The target is a stress-response A/B barrel domain-containing protein from Bacillota.

Target sequence: MVKHVVCMKFKDRGEAPKIAQMLRSLVGKVPTLLSMEVGLDYMQSQRSYDLVLIATYASREALDAYSVHPEHKKVQEYIHGVREAVVAVDYEY

Starting nanobody, numbered sequentially along the chain: QVQLVESGGGLVQAGGSLRLSCAVSGRTSNILLVGWFRQAPGKEREFVATINWSEGITLYADSVKGRFTISRDTAKNMVFLQMNSLKIEDTALYYCAVLELSDEVSYNDPSYYDYWGQGTQVTVSS

Predicted complex (target, then binder):
Amino acid sequence: MVKHVVCMKFKDRGEAPKIAQMLRSLVGKVPTLLSMEVGLDYMQSQRSYDLVLIATYASREALDAYSVHPEHKKVQEYIHGVREAVVAVDYEY
Amino acid sequence: QVQLVESGGGLVQAGGSLRLSCAVSGRTSNILLVGWFRQAPGKEREFVATINWSEGITLYADSVKGRFTISRDTAKNMVFLQMNSLKIEDTALYYCAVLELSDEVSYNDPSYYDYWGQGTQVTVSS
């Protein structure tokens, strides 16, 4: 199993609810995306990002297939235009 | 808030076909997925197929891919499962289920689905 964890900061944090919905809606469109949790940050401190996603895949190969999937690319292209920063951790479990 | 009623189950010979229907009523504005699950005696409920309510994108369990087709009619609030080339191992109680958009979602895990029908029995004989 693979866990994909991404924190994002947006040029305008008001984008975060829309992007959360776009990310959650990928479940059922991309067959290798088994689950998606998206949280909106409430702390809003100096070190806070705006949004976290936590997604699961069966394998490293499944995550690779997700990364190039057309439905994911549509969401990724929108996010690229509005994101300020992104950090990620991927791990097996 | 959402009610689901399955119909179309029955007894069918191996190699035969059946078409299941699911009538969806109530509040449909927050539906992300409508899916079919099945449970054979002594087994856990397992994923069969799902359809994205707004866009119609479909996903299937490997065991039914190429034999089963999920479809929807949003004007009538109906979801269908066309089951072809039925096998004895397809014998189960078939459930229609709705997954609403929420903070965490999974398409093939029944614990994430919010509303369930009562089920319709499919029995495949030799």

All structures and binding effects here are computed and would need confirming by experiment.

What happens when the nanobody takes two substitutions, isoleucine 57 to proline and glutamate 104 to tyrosine? Ile57, in the CDR2 loop, rests against the target's Lys29 and Glu71. Glu104, in CDR3, lies against the target's similarly charged Glu37.

Result: The pair is predicted to impair binding severely, and no reliable complex emerges. Proline may distort CDR2, but either substitution could be responsible.

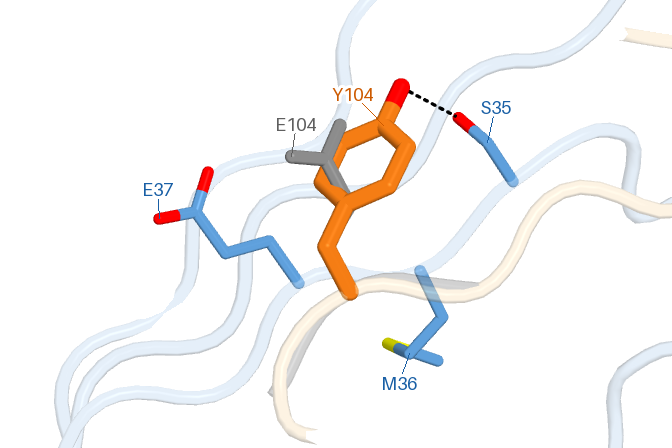
Glutamate 104 to tyrosine near target Met36 and Glu37, with the old side chain gray, the new one orange and target residues blue. These views use one predicted model apiece and draw its polar contacts as dashes; the description keeps to bonds found in a majority of the models.

How about isoleucine 57 to aspartate with tyrosine 107 to glycine? Tyr107, in CDR3, covers the target's Val27, Gly28, Pro31 and Leu34 and hydrogen-bonds to the backbone of Pro31.

Result: This is computed to be highly unfavorable, leaving the binding position uncertain. Glycine removes a broad packing surface, and aspartate could bring negative charge near the target's Glu71. Both may contribute.

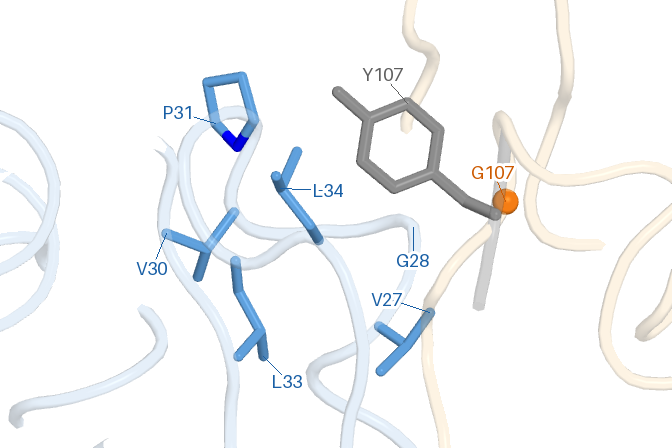
Tyrosine 107 to glycine, overlaid on the earlier pose, near target Val27, Gly28, Pro31 and Leu34.

What if tyrosine 107 to aspartate is paired with asparagine 108 to serine? Next to the well-packed Tyr107, the nanobody's Asn108 only grazes the target's Leu34.

Result: The variant is predicted to impair binding greatly and yields no trustworthy pose. A small, charged aspartate probably suits this largely nonpolar patch poorly, though serine's effect cannot be separated out.

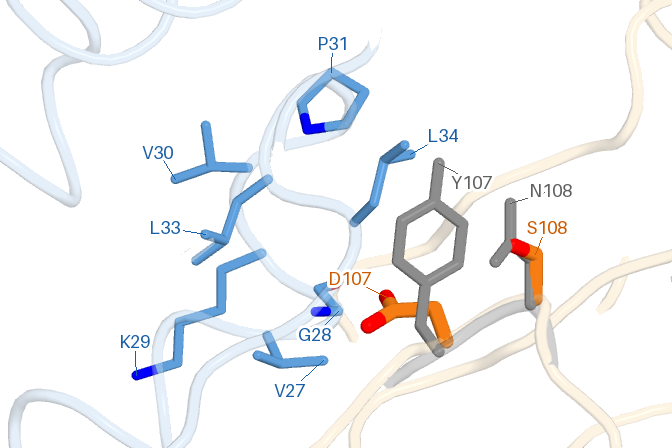
Tyrosine 107 to aspartate and asparagine 108 to serine, overlaid on the earlier pose, near target Pro31 and Leu34.

What comes of glutamate 104 to tyrosine with valine 105 to isoleucine? Glu104 meets the target's Glu37, while neighboring Val105 touches the target's Val27 and forms a backbone-to-backbone hydrogen bond with Met36.

Result: The pair is computed to be very unfavorable, with no dependable docking. Extra bulk might disturb the backbone pairing. Both variants containing Tyr104 fare badly, but neither tests it alone, so the starting design stays in place.

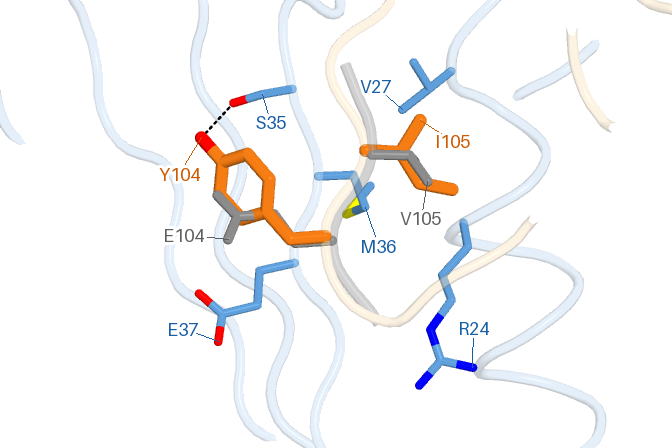
Valine 105 to isoleucine and glutamate 104 to tyrosine near target Val27, Met36 and Glu37.

What does aspartate 103 to glutamate do? This CDR3 residue makes a salt bridge and a backbone hydrogen bond with the target's Arg24, and pairs its backbone with Val38.

Result: The substitution is predicted to improve binding, giving a new best design so far. Glu103 keeps the bond to Val38 but now simply leans on Arg24. With polar contacts lost, the gain has no evident explanation.

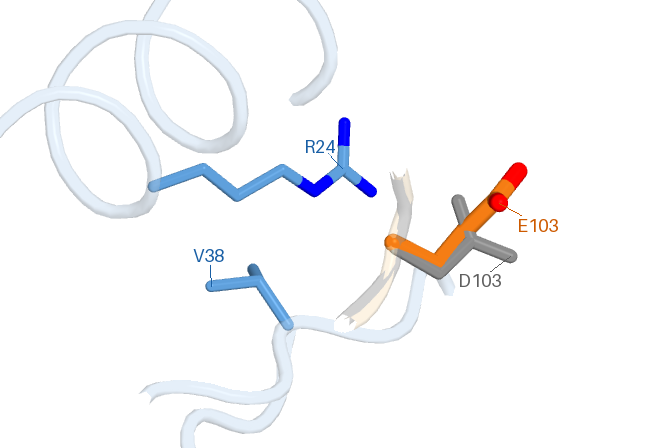
Aspartate 103 to glutamate beside target Arg24 and Val38.

Building on Glu103, what is the effect of glutamate 104 to lysine? The existing side chain holds a negative charge close to the target's Glu37.

Result: A large improvement in binding is predicted, and Lys104 is carried forward. It still lies against Glu37, although the nanobody's Glu103 loses its packing with the target's Arg24. No salt bridge appears, so the likely benefit is replacing repulsion with a compatible charge.

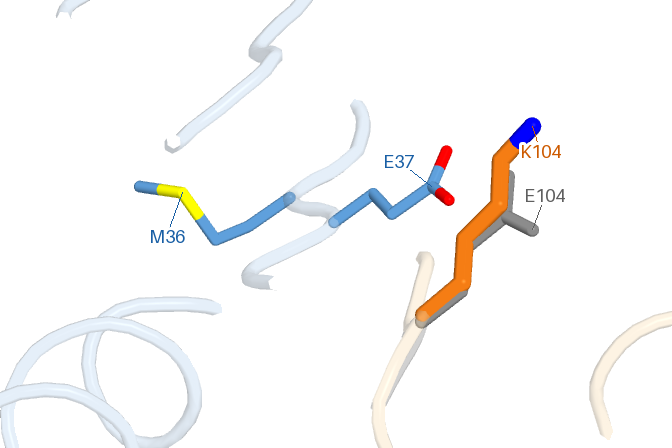
Glutamate 104 to lysine beside target Met36 and Glu37.

How does serine 106 to proline fare? Ser106, in CDR3, hydrogen-bonds to the backbone of the target's Leu34 and sits against Ser35.

Result: Proline is computed to be strongly unfavorable, and the nanobody finds no convincing placement. Proline cannot donate a hydrogen bond and restricts the backbone, either of which could upset the fit along this target strand.

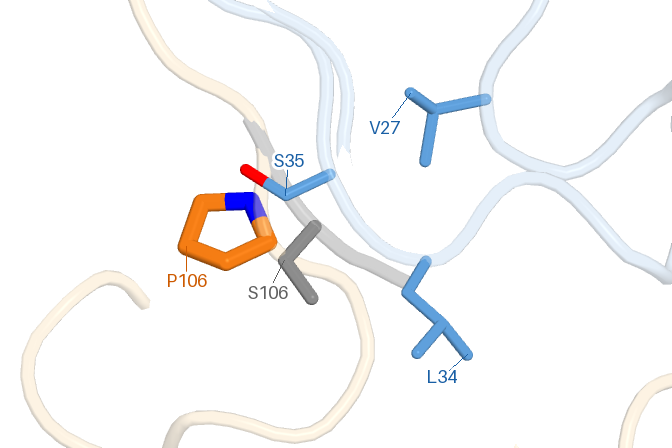
Serine 106 to proline near target Leu34 and Ser35.

And lysine 104 to valine? The lysine currently rests on the target's Glu37.

Result: Valine is predicted to impair binding sharply. It still touches Glu37, while the nanobody's Tyr107 loses contact with the target's Gly28. Merely avoiding negative charge seems insufficient, and lysine's positive charge or longer reach probably matters too.

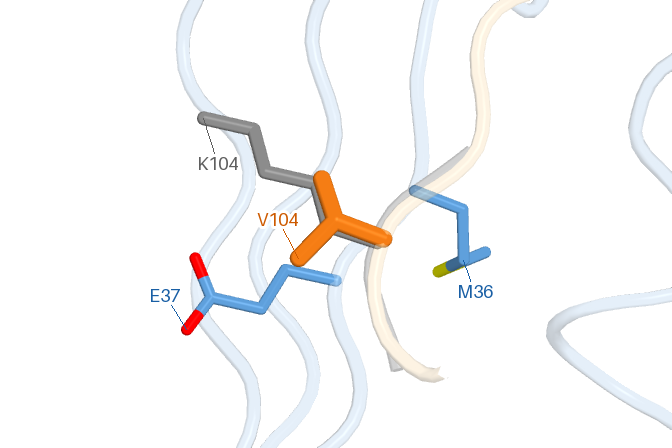
Lysine 104 to valine beside target Met36 and Glu37.

What follows from leucine 33 to proline? Leu33, in CDR1, nestles against the target's Gly28.

Result: The substitution is computed to be very unfavorable and gives no credible complex. Glycine's lack of a side chain lets a neighbor approach closely. Proline may fail to fill that space as leucine does, or may bend the loop.

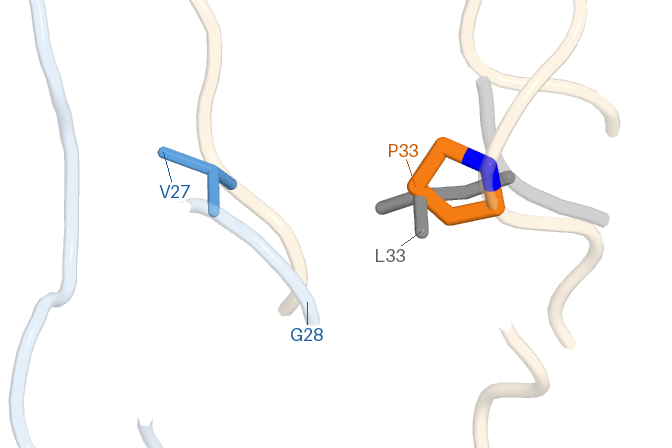
Leucine 33 to proline near target Val27 and Gly28.

What about leucine 32 to isoleucine together with leucine 59 to isoleucine? Leu32, in CDR1, touches the target's Ser25, and Leu59, in CDR2, covers Gly28 and Pro31.

Result: The pair is predicted to impair binding and is set aside. Ile59 retains both contacts, whereas Ile32 has no lasting contact with the target. That suggests branching nearer the backbone suits position 32 poorly, though neither substitution is tested alone.

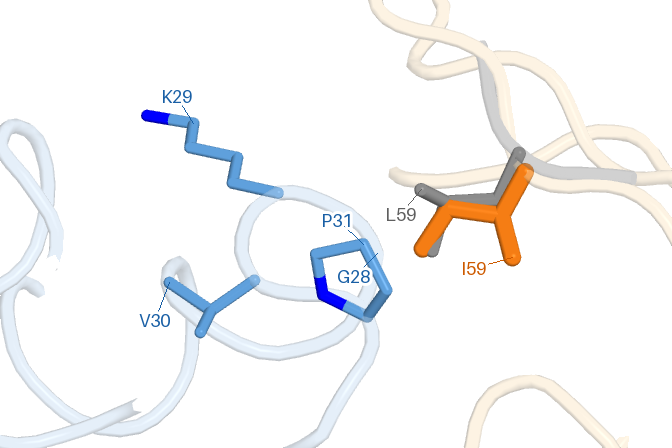
Leucine 59 to isoleucine beside target Gly28 and Pro31.

How do valine 105 to threonine and asparagine 108 to proline work together? In the best design so far, Val105 touches the target's Arg24 and Val27 and pairs with the Met36 backbone. Asn108 just brushes Leu34.

Result: The combination is computed to be favorable, and both substitutions are kept. Thr105 preserves the backbone bond but gives up the packing. Pro108 settles onto the target's Leu34, while Tyr107 loses its contacts with Val27 and Leu34. Proline may add nonpolar contact and steady the loop, but the credit belongs to the pair.

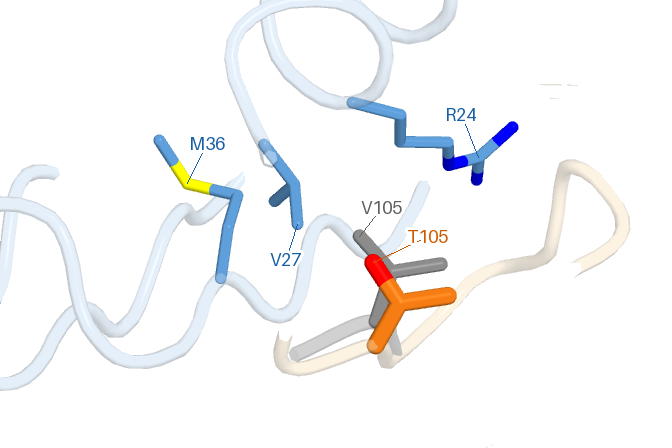
Valine 105 to threonine near target Arg24, Val27 and Met36.

On this updated design, what does serine 106 to threonine do? Ser106 still bonds to the target's Leu34 backbone and touches Ser35.

Result: Even this small substitution is predicted to impair binding greatly. Thr106 keeps the Ser35 contact but loses the hydrogen bond. The nanobody's Thr105 and Tyr107 gain contact with the target's Val27, while Pro108 leaves Leu34. The added methyl group probably pushes the loop out of alignment.

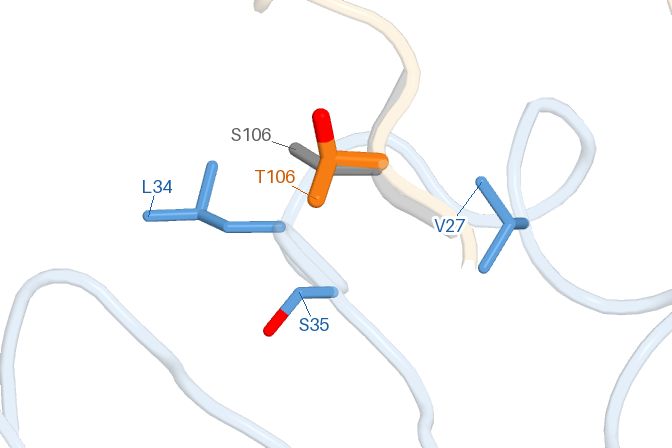
Serine 106 to threonine near target Val27, Leu34 and Ser35.

What is the effect of glutamate 55 to tryptophan? Glu55, in CDR2, forms a salt bridge with the target's Lys29 but also sits near the negatively charged Glu71.

Result: Tryptophan is computed to be highly unfavorable. It lies against Lys29 without pairing charges, suggesting that the salt bridge is worth more than relief from Glu71's repulsion.

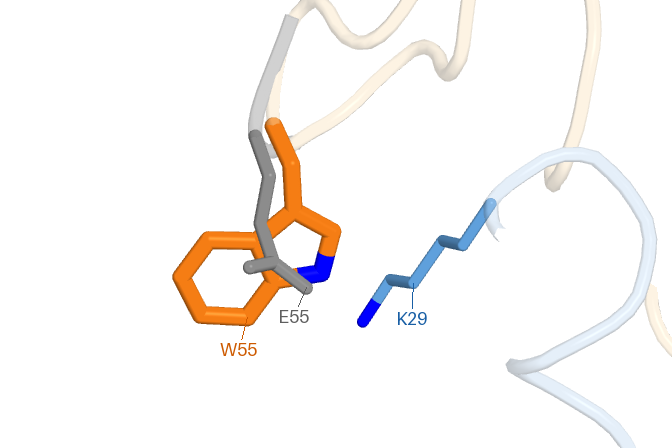
Glutamate 55 to tryptophan beside target Lys29.

How does serine 106 to tyrosine compare? The serine contributes its hydrogen bond to the target's Leu34 and its contact with Ser35.

Result: The prediction is that binding is severely impaired. Tyr106 touches both residues but lacks serine's bond. The nanobody's Tyr107 trades the target's Gly28 and Pro31 for Val27 and a backbone bond with Leu34, while Thr105 gains Val27 and Pro108 loses Leu34. All three replacements for Ser106 suggest a need for a small hydrogen-bond donor.

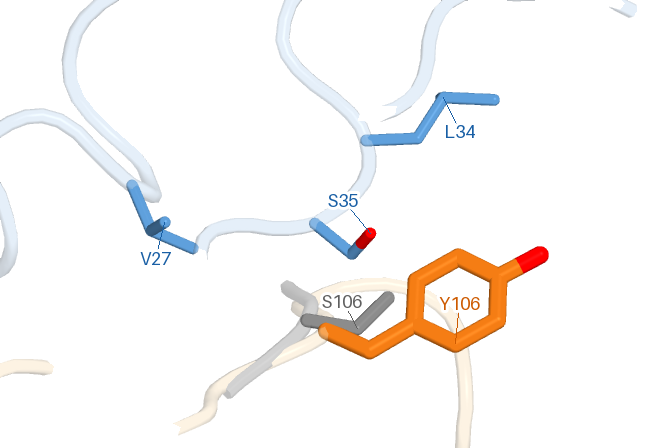
Serine 106 to tyrosine near target Val27, Leu34 and Ser35.

What happens with leucine 33 to phenylalanine? In the best design so far, Leu33 contacts both Val27 and Gly28 of the target.

Result: This is computed to be strongly unfavorable, with no well-defined binding position. The ring may be too bulky. Taken with the proline variant, this suggests that shape matters here beyond being nonpolar.

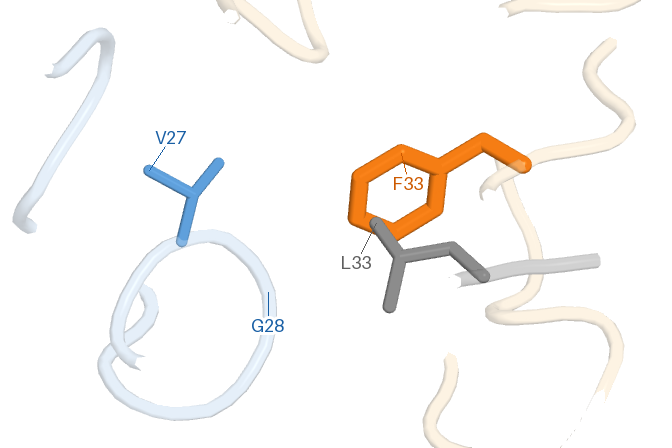
Leucine 33 to phenylalanine near target Val27 and Gly28.

What about tyrosine 107 to phenylalanine? Tyr107 lies over the target's Gly28 and Pro31 and hydrogen-bonds to the Pro31 backbone.

Result: Predicted binding is essentially unchanged, so tyrosine stays. Phe107 loses the hydrogen bond, keeps both packing contacts and adds the target's Leu33. The ring appears more important than the hydroxyl, consistent with the poor showing of variants containing glycine or aspartate here.

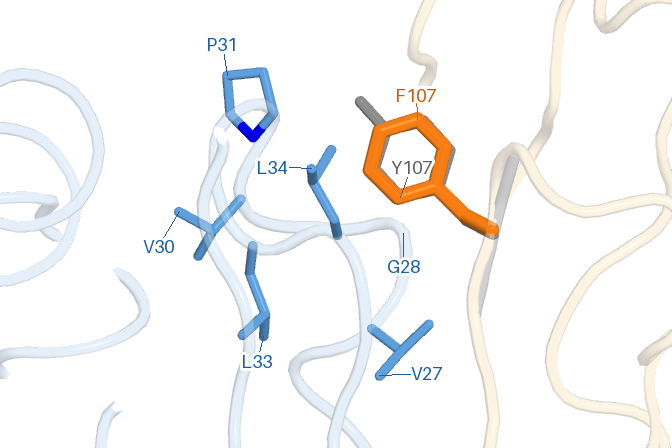
Tyrosine 107 to phenylalanine near target Gly28, Pro31 and Leu33.

What does lysine 104 to aspartate do? Lys104 remains alongside the target's Glu37.

Result: Aspartate is predicted to impair binding heavily. It touches Glu37 and restores the meeting of like charges, which probably outweighs a new contact between the nanobody's Thr105 and the target's Val27.

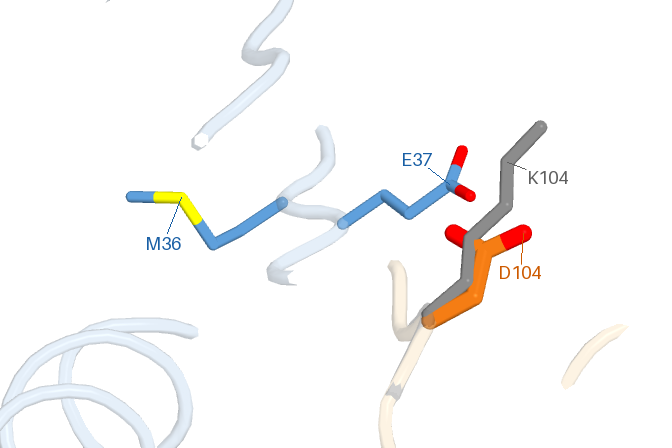
Lysine 104 to aspartate beside target Met36 and Glu37.

The best design overall carries aspartate 103 to glutamate, glutamate 104 to lysine, valine 105 to threonine and asparagine 108 to proline. It is predicted to bind far better than the start, with a confidently modelled interface in which Glu103 again rests on the target's Arg24.

Final sequence: QVQLVESGGGLVQAGGSLRLSCAVSGRTSNILLVGWFRQAPGKEREFVATINWSEGITLYADSVKGRFTISRDTAKNMVFLQMNSLKIEDTALYYCAVLELSEKTSYPDPSYYDYWGQGTQVTVSS

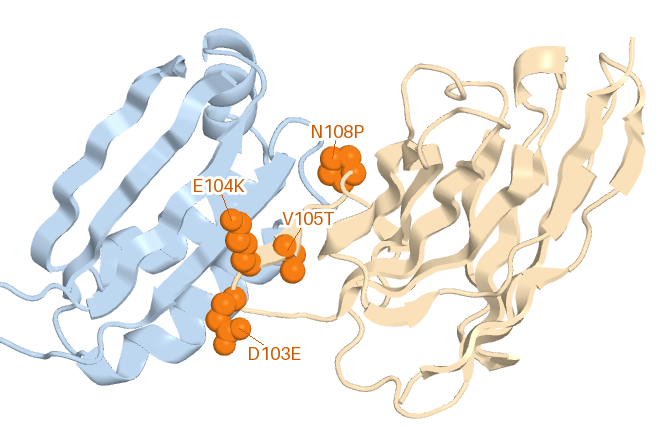
The whole final complex, with the target pale blue, the nanobody pale orange and side chains that differ from the start as orange spheres.

For this target, the predictions favor a CDR3 that follows the strand from Leu34 to Val38, with backbone bonds from nanobody positions 103 and 105. They favor glutamate at 103, lysine at 104 facing the target's Glu37, and a small serine at 106 bonding to the Leu34 backbone. Position 107 suits an aromatic ring over the target's Gly28 and Pro31, and Thr105 with Pro108 is favored as a pair.

Elsewhere on the nanobody, the predictions support keeping Leu33 against the target's Gly28 and Glu55 paired with Lys29. Evidence for keeping Leu32, Ile57 and Leu59 comes only from combined substitutions. They argue against an acid or valine at 104, anything bulkier than serine at 106, proline or phenylalanine at 33, and trading the salt bridge at 55 for bulk.